User: The target is antibiotic biosynthesis monooxygenase, from the FCB group of bacteria, and the binder is a 68-residue minibinder. I have both sequences.
Target sequence: MDQSVYWNLELHIKPEKKDTLQSLIDDMSASTKENEAGTLNYEWQVNEDMTECHIFERYTDSDALMVHLGNFQANFAERFFGILDIKRWQVYGNPNDQVKETLGSMGAQFLGRAGGFSR
Starting binder sequence: DELEENFEEFLESLAEFFRYKMANPDYDEDDPEYRRILRRFRRQSRFLRRLMEDPEYREAYVEYYRDR

Backbone model:
């Protein structure tokens, strides 16, 4: 049974900070790749004028997501919010009750699967 | 017990920090409420950084939240 938890995080880039975004992307991506075997997708996208940023994030399961949250708080959260603002955070997949409580208290919304398939 | 209290504080400080940032995209750095939230957040981030560097404590962190 698929236990993955995933989302496409939608962010606004602070205009005065856009020249610092690439180094944040590089550092967070390298750290996540090195330390989080359970983070399966970590894909940053920006628009041409560097005003909006999306991150597609897919975690093997809720445990993998909790590992990412710990690493994020420990190493990147202040820097992240110094450059980016969250515009929309909607969580998909199969989060456990702990993740629902934790991310919900952080402002995430949850959408349950209504149909469809994935191969 | 003391470790459990620290684990609970980690999530609470992170959630408080997120909620403030999401509600206040144009926050005032001198806002007393923000400064309190930031102090709490920074204290827990420093402790967590040391904890996550040790694989044994990192595993305890994951197990604690898995069982909640």
């Amino acid at each position: 049974m698929d236990q993955s938890v995933y989302w496409n995080l939608e962010l606004h880039i602070k205009p005065e900070k856009k020249d610092t975004l690439q180094s944040l992307i590089d550092d967070m991506s390298a750290s996540t790749k090195e330390n989080e075997a359970g983070t399966l997708n970590y894909e940053w996208q920006v628009n041409e004028d560097m005003t909006e940023c999306h991150i597609f994030e897919r975690y093997t399961d809720s445990d993998a997501l909790m590992v990412h949250l710990g690493n994020f708080q420990a190493n990147f959260a202040e820097r992240f919010f110094g450059i980016l603002d969250i515009k929309r955070w909607q969580v998909y997949g199969n989060p456990n009750d702990q993740v629902k409580e934790t991310l919900g208290s952080m402002g995430a919304q949850f959408l349950g699967r209504a149909g469809g398939f994935s191969r | 017990d003391e470790l459990e209290e620290n684990f609970e504080e980690f999530l609470e400080s992170l959630a408080e920090f997120f909620r403030y940032k999401m509600a206040n995209p144009d926050y005032d750095e001198d806002d007393p409420e923000y400064r309190r939230i930031l102090r709490r957040f920074r204290r827990q981030s420093r402790f967590l950084r040391r904890l996550m560097e040790d694989p044994e404590y990192r595993e305890a962190y994951v197990e604690y939240y898995r069982d909640r």
Where does the binder sit, and what holds it there?

Expert: It covers a largely helical face of the target. The greasy part is formed by Met66, Leu69, Phe72, Phe81, Ile86, Trp89 and Met106, while Asp63, Gln73, Glu78 and Gln98 offer polar or charged partners. The binder brings three helices. On the first, Phe17 and Phe18 fill the greasy area around the target's Phe81. On the second, Phe41, Ser45, Leu48 and Arg49 line the target's Gln73–Ala74 stretch. On the third, Tyr61 and Tyr65 meet the target's Met66, and Arg66 pairs with its Asp63. Everything here, structures and binding changes alike, is a model's prediction and not an experimental observation.

User: Take p.Phe17Ile/p.Leu48Arg/p.Arg66Ile first. What is being replaced?

Expert: Binder Phe17 lies against the target's Ala77, Glu78 and Phe81, Leu48 covers Gly70, Gln73 and Ala74, and Arg66 forms a salt bridge with Asp63. The variant scores below the start, which remains the current lead. Ile17 keeps only Phe81, Arg48 gains a salt bridge with Glu78, and Ile66 turns to Met66 and Val67. The whole pose also shifts. Losing the charge pair at Asp63 may contribute, but three replacements came together and none can be singled out.

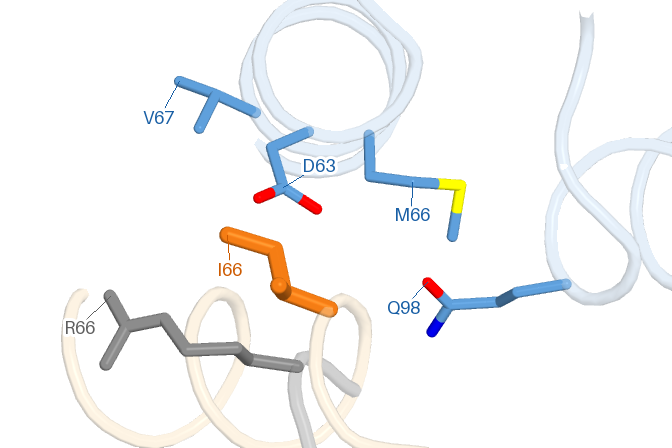
p.Arg66Ile, with the old side chain in gray, the new one in orange and the target's Asp63, Met66, Val67 and Gln98 in blue. Here and below, any dashes link polar atoms that lie close in one sampled model; the text counts only contacts that most of the models share.

User: Now a single replacement, p.Tyr61Trp. Does a bigger ring help on the third helix?

Expert: In the current lead, the Tyr61 side chain hydrogen-bonds to the backbone of the target's Met66 and rests on Gly70. With Trp61, predicted affinity is lower, so Tyr61 stays. The new ring makes only loose contact with Met66 and Gly70, and the hydrogen bond is gone. Tryptophan is probably too bulky to settle where tyrosine did.

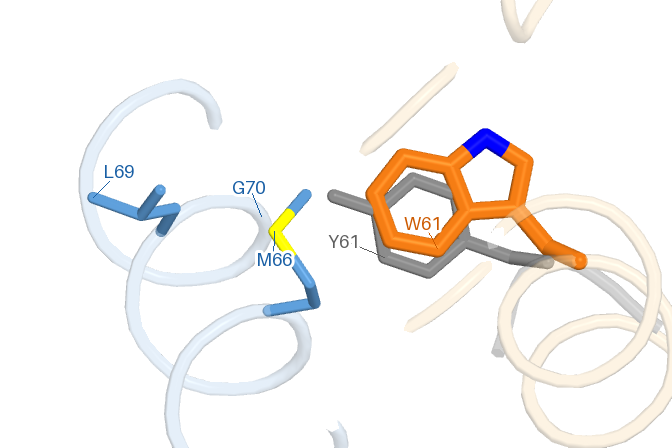
p.Tyr61Trp beside the target's Met66, Leu69 and Gly70.

User: What about p.Phe18Val/p.Tyr65Phe, one replacement on each outer helix?

Expert: Binder Phe18 reaches the target's Phe72, Phe81, Ile86, Trp89 and Met106, and Tyr65 lies on Met66 and Gln98. This variant is computed to be favorable and becomes the current lead. Val18 keeps only Phe81 and Met106, while Phe65 retains both of its neighbors. Elsewhere, binder Arg68 now pairs with the target's Glu101 and hydrogen-bonds to Gln98. Those added polar contacts may offset what Val18 gives up, though the pair can't be separated.

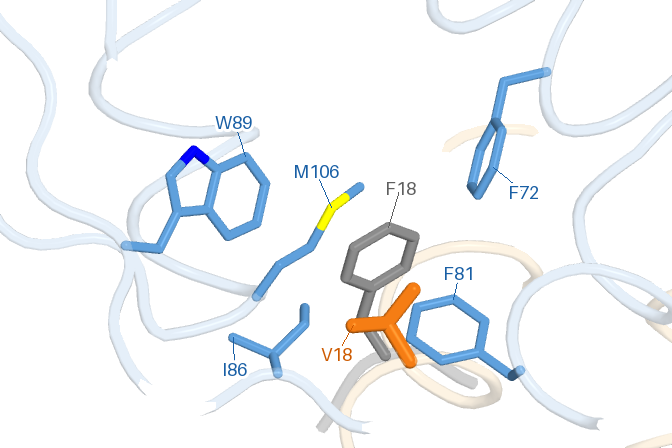
p.Phe18Val near the target's Phe72, Phe81, Ile86, Trp89 and Met106.

User: Next is p.Phe10Tyr/p.Ser13Gly, on the first helix.

Expert: Both positions face the target's Gln73: Phe10 only grazes it, while the Ser13 side chain hydrogen-bonds to it. The variant is inferior by the score, and the current lead is unchanged. Tyr10 makes a hydrogen bond to Gln73 through its backbone, but Gly13 has no lasting contact with the target. Glycine has no side chain to replace serine's hydrogen bond, a likely part of the loss.

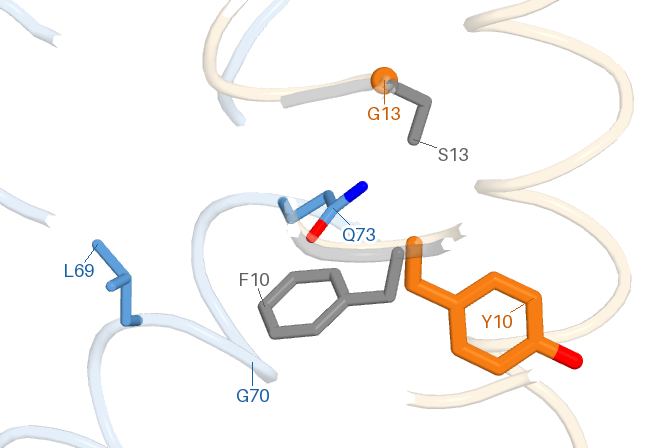
p.Phe10Tyr/p.Ser13Gly near the target's Leu69, Gly70 and Gln73.

User: Then p.Ser45Ala/p.Leu48Ala, which trims two side chains on the second helix. Isn't that giving up contacts?

Expert: On paper, yes. The Ser45 side chain hydrogen-bonds to the backbone of the target's Gln73, and Leu48 touches Gly70, Gln73 and Ala74. Yet the variant is expected to enhance affinity, and it is the new current lead. Ala45 still touches Gln73, and Ala48 keeps Gln73 and Ala74. Binder Leu14, Met22 and Met52 pick up the target's Leu69, Trp89 and Asn71. Smaller side chains may suit this stretch better, though the pair doesn't show which one matters.

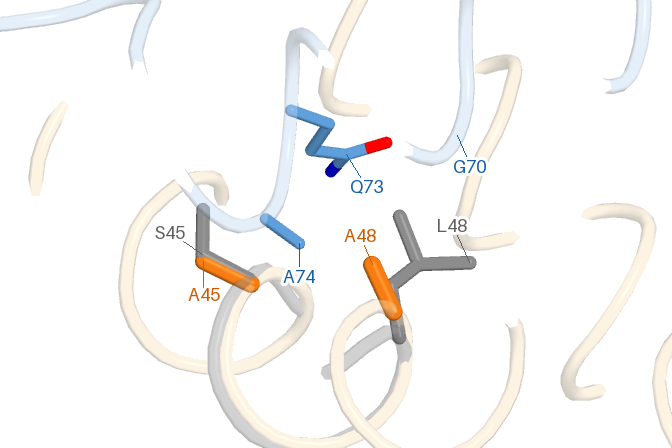
p.Ser45Ala/p.Leu48Ala at the target's Gly70, Gln73 and Ala74.

User: How does p.Phe10Gln/p.Val18Leu/p.Arg66Tyr compare with that lead?

Expert: There, Phe10 has a backbone hydrogen bond to the target's Gln73, Val18 touches Phe81 and Met106, and Arg66 holds its salt bridge with Asp63. The variant is predicted to bind less well and is not carried forward. Gln10 keeps the backbone bond, and Leu18 adds contact with Trp89, but Tyr66 just brushes Asp63. Tyrosine can't supply arginine's positive charge, which may be the main cost.

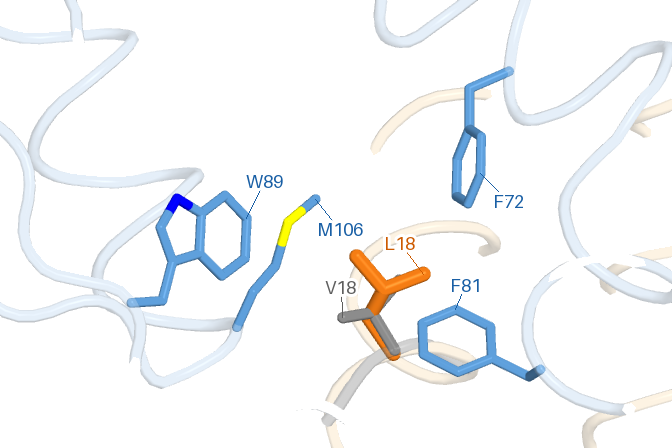
p.Val18Leu near the target's Phe72, Phe81, Trp89 and Met106.

User: And p.Phe17Tyr alone, which only adds a hydroxyl?

Expert: Phe17 sits against the target's Ala77, Glu78 and Phe81. The score hardly moves, so the current lead keeps Phe17. Tyr17 still covers Ala77 and Phe81 but leaves Glu78. The aromatic ring is preserved, which probably explains why so little changes.

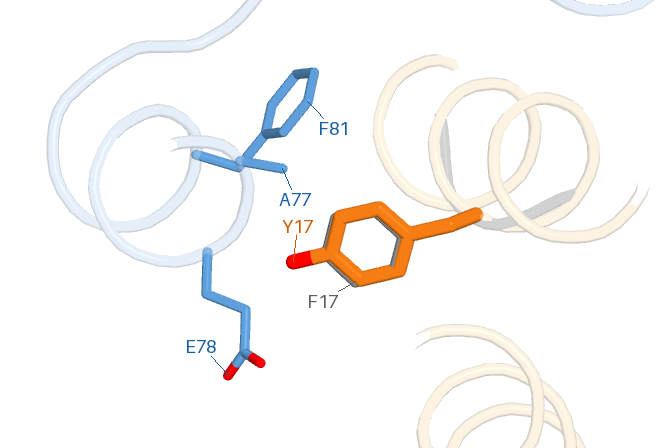
p.Phe17Tyr beside the target's Ala77, Glu78 and Phe81.

User: Now p.Val18Met/p.Lys21Arg, still on the first helix.

Expert: Val18 contacts the target's Phe81 and Met106, and Lys21 lies along Phe81. Predicted affinity is about level, and the lead stands. Met18 extends to Trp89, and the Arg21 side chain adds a hydrogen bond to the backbone of Phe81. Arg21 also sits near the target's Lys14, and repulsion between the two positive charges could cancel some of the gain.

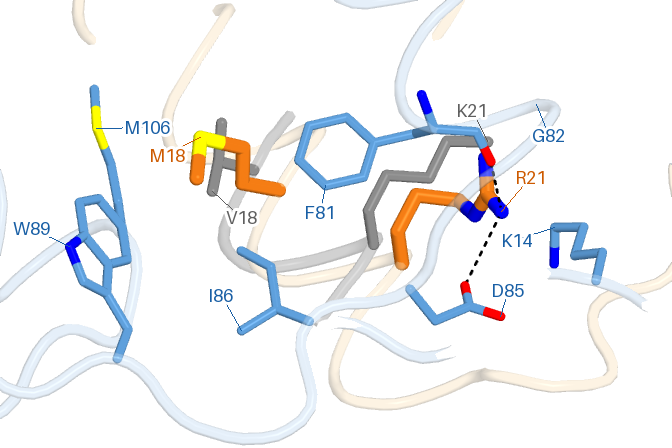
p.Val18Met/p.Lys21Arg near the target's Lys14, Phe81, Gly82, Asp85, Ile86, Trp89 and Met106.

User: What if both replacements are acidic: p.Lys21Glu/p.Tyr61Asp?

Expert: Lys21 rests on the target's Phe81, while Tyr61 touches Met66 and hydrogen-bonds to its backbone. The variant is computed to be strongly unfavorable, and the lead is retained. The model can't place this complex reliably, so there are no new contacts to interpret. Putting a small charged group where tyrosine met greasy Met66 is a plausible cause, but Glu21 may share the blame.

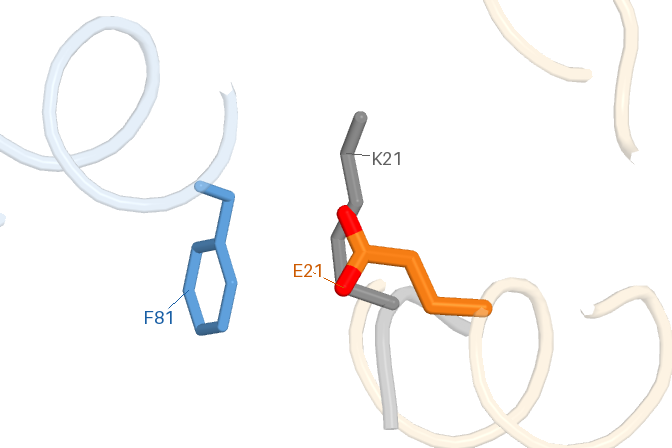
p.Lys21Glu, laid onto the earlier design's pose, near the target's Phe81.

User: p.Tyr57Leu is on the third helix. Which target residue does it meet?

Expert: None: Tyr57 has no lasting contact with the target. Even so, the variant is superior by the score and becomes the current lead. Leu57 doesn't reach the target either. Binder Phe10 now leans on the target's Gly70 and Gln73 but loses its backbone hydrogen bond, while Phe41 gains one to Gln73. These small shifts don't really explain the gain; an effect within the binder is possible, but not shown.

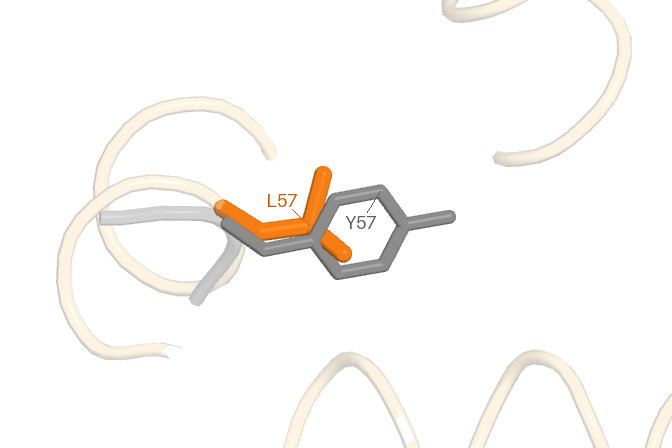
p.Tyr57Leu, with no target residue close enough to be drawn.

User: Then p.Val18Met/p.Lys21Arg returns with a third replacement, as p.Phe10Met/p.Val18Met/p.Lys21Arg.

Expert: Phe10 now covers the target's Gly70 and Gln73, Val18 meets Phe81 and Met106, and Lys21 lies on Phe81. This time the variant scores above the lead and takes its place. Met10 makes a backbone hydrogen bond to Gln73, Met18 reaches Trp89, and the Arg21 side chain bonds to the backbone of Phe81. The earlier pair was neutral, so Met10 may help, but the background also differs by Leu57.

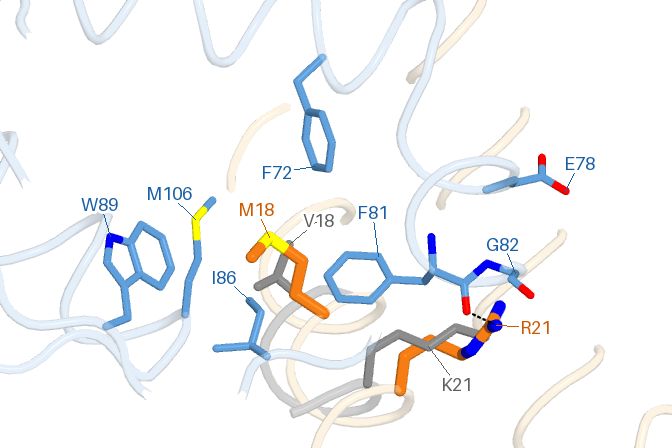
p.Val18Met/p.Lys21Arg near the target's Phe72, Glu78, Phe81, Gly82, Ile86, Trp89 and Met106.

User: Next, p.Asn6Glu/p.Arg49Lys.

Expert: Asn6 has no lasting target contact. The Arg49 side chain hydrogen-bonds to the backbone of the target's Ala74 and also lies against that residue. The prediction is essentially unchanged, so the lead stays. Glu6 remains clear of the target, and Lys49 repeats both Arg49 contacts, as might be expected when the positive charge is kept.

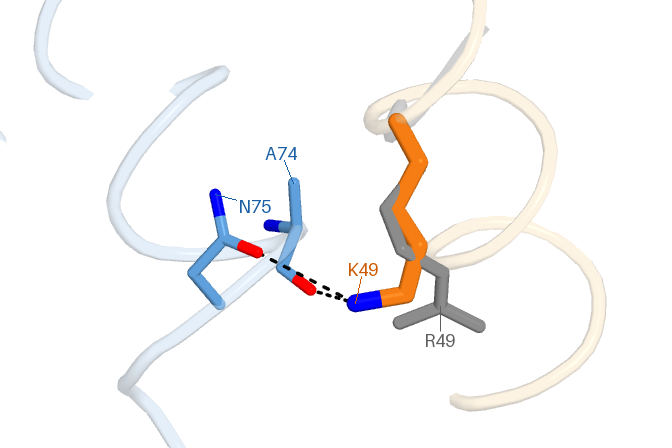
p.Arg49Lys near the target's Ala74 and Asn75.

User: And p.Arg21His/p.Arg49Lys?

Expert: The Arg21 side chain bonds to the backbone of the target's Phe81 and covers its ring, while Arg49 holds Ala74 as before. The variant scores level with the lead, which is kept. His21 still touches Phe81 but loses the hydrogen bond, and Lys49 again matches arginine. That bond may therefore matter less than contact with the ring.

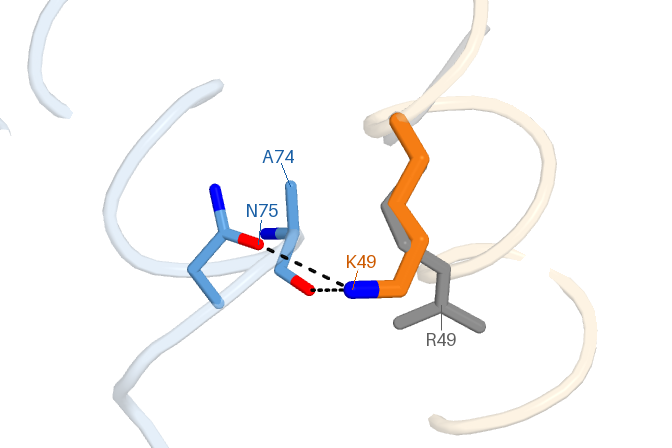
p.Arg49Lys, from the variant with His21, near the target's Ala74 and Asn75.

User: p.Arg21Leu/p.Ala48Phe puts bulk back at position 48. What happens?

Expert: Arg21 has the Phe81 contacts just described, and Ala48 touches the target's Gln73 and Ala74. The variant is expected to reduce affinity, so neither replacement is kept. Leu21 stays on Phe81 without the hydrogen bond, and Phe48 adds Gly70. More contact doesn't mean a better score here. A large ring may crowd a spot that accepts alanine, though Leu21 could also contribute.

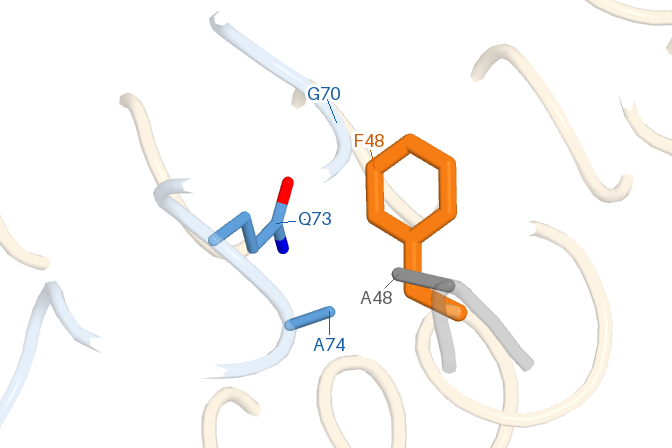
p.Ala48Phe at the target's Gly70, Gln73 and Ala74.

User: How about p.Met22Ile by itself?

Expert: Met22 touches the target's Ile86. Predicted affinity is practically the same, and the lead holds. Ile22 reaches Phe81, Ile86 and Trp89, but binder Leu14 loses Phe72. One greasy side chain stands in for another, which fits the flat result.

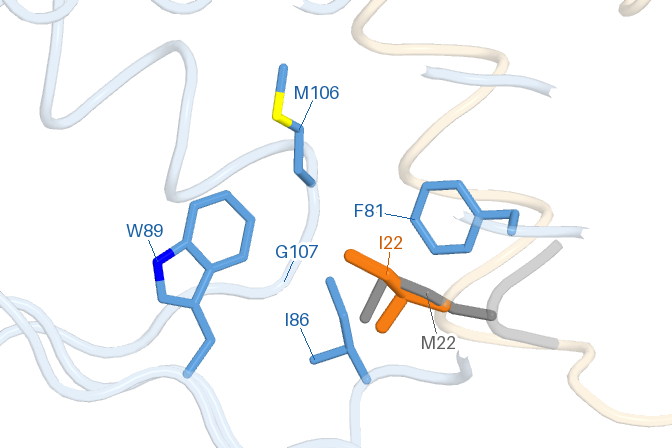
p.Met22Ile near the target's Phe81, Ile86, Trp89, Met106 and Gly107.

User: p.Phe41His/p.Arg49Lys, then, on the second helix.

Expert: Phe41 covers the target's Gln73, Ala77 and Glu78, and Arg49 again holds Ala74. The score shows no real difference, and the lead is unchanged. His41 keeps Gln73 and Glu78 but drops Ala77, while Lys49 adds a hydrogen bond to Asn75. Histidine is also aromatic, which may be enough at this position.

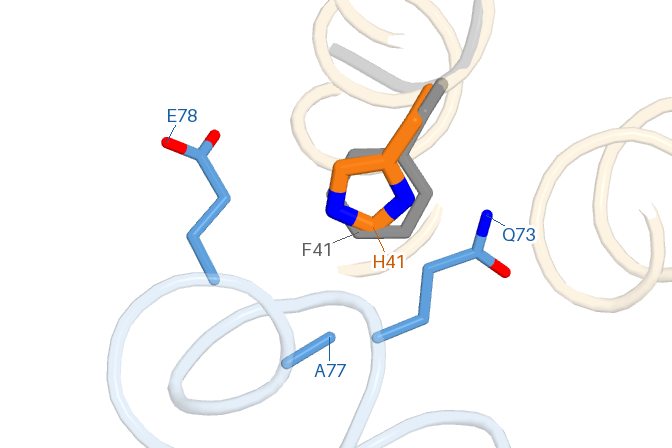
p.Phe41His near the target's Gln73, Ala77 and Glu78.

User: And p.Phe17Arg/p.Phe65Asn, replacing two aromatics with polar side chains?

Expert: Phe17 fills the space by the target's Ala77, Glu78 and Phe81, and Phe65 lies on Met66 and Gln98. Predicted affinity is far lower, and the lead is not replaced. Arg17 has only loose contact with its three neighbors, and Asn65 keeps Met66 but loses Gln98. A new salt bridge from binder Arg21 to the target's Asp85 doesn't make up for this. Polar groups probably cover these greasy surfaces poorly, though the two losses can't be divided.

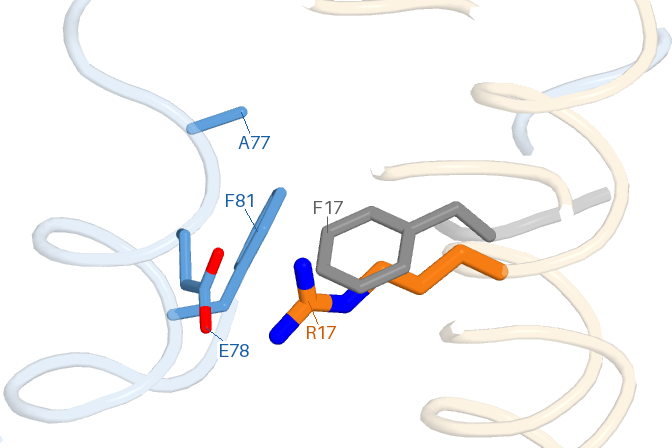
p.Phe17Arg beside the target's Ala77, Glu78 and Phe81.

User: So which design ends up best overall?

Expert: The lead carrying Met10, Met18, Arg21, Ala45, Ala48, Leu57 and Phe65. It scores far above the start, and its modelled pose is confident.
Final binder sequence: DELEENFEEMLESLAEFMRYRMANPDYDEDDPEYRRILRRFRRQARFARRLMEDPELREAYVEYFRDR

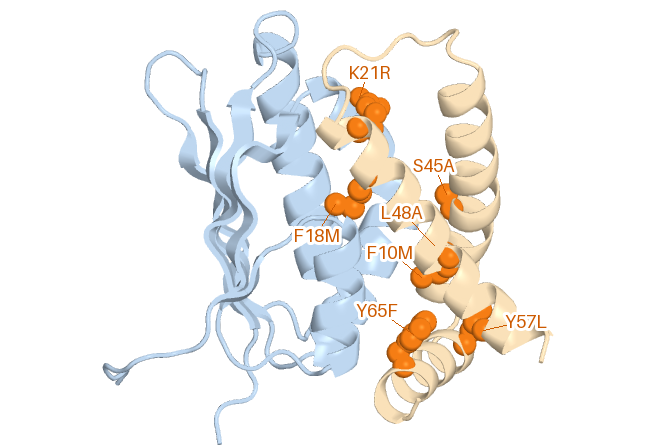
The whole final complex, target in pale blue and binder in pale orange, with the side chains that differ from the start as orange spheres.

User: What does this target want from a binder?

Expert: The predictions favor an aromatic side chain at position 17, against the target's Ala77 and Phe81: phenylalanine and tyrosine score alike, while isoleucine and arginine appear only in losing combinations. Position 61 favors tyrosine, which bonds to the backbone of Met66; tryptophan alone is worse. At 65, phenylalanine is in a winning pair and asparagine in a badly losing one.

Position 18 suits valine or methionine, facing Phe81 and Met106. Position 22 takes methionine or isoleucine equally well. At 21, lysine, arginine and histidine all seem acceptable beside Phe81, while glutamate and leucine came only in losing pairs. Position 48 seems to prefer small alanine near Gln73 and Ala74, since arginine and phenylalanine both came in losing sets.

Polar anchors deserve care. Arg66 pairs with Asp63, and both sets that removed it lost. Ser13 bonds to Gln73, and the pair that removed it lost too. Position 49 accepts arginine or lysine at Ala74.

Avoid trading the aromatics at the greasy surface for polar groups, and don't judge a replacement by its contacts alone: Leu57 improves the prediction without touching the target. Whether any of these designs really binds remains unknown.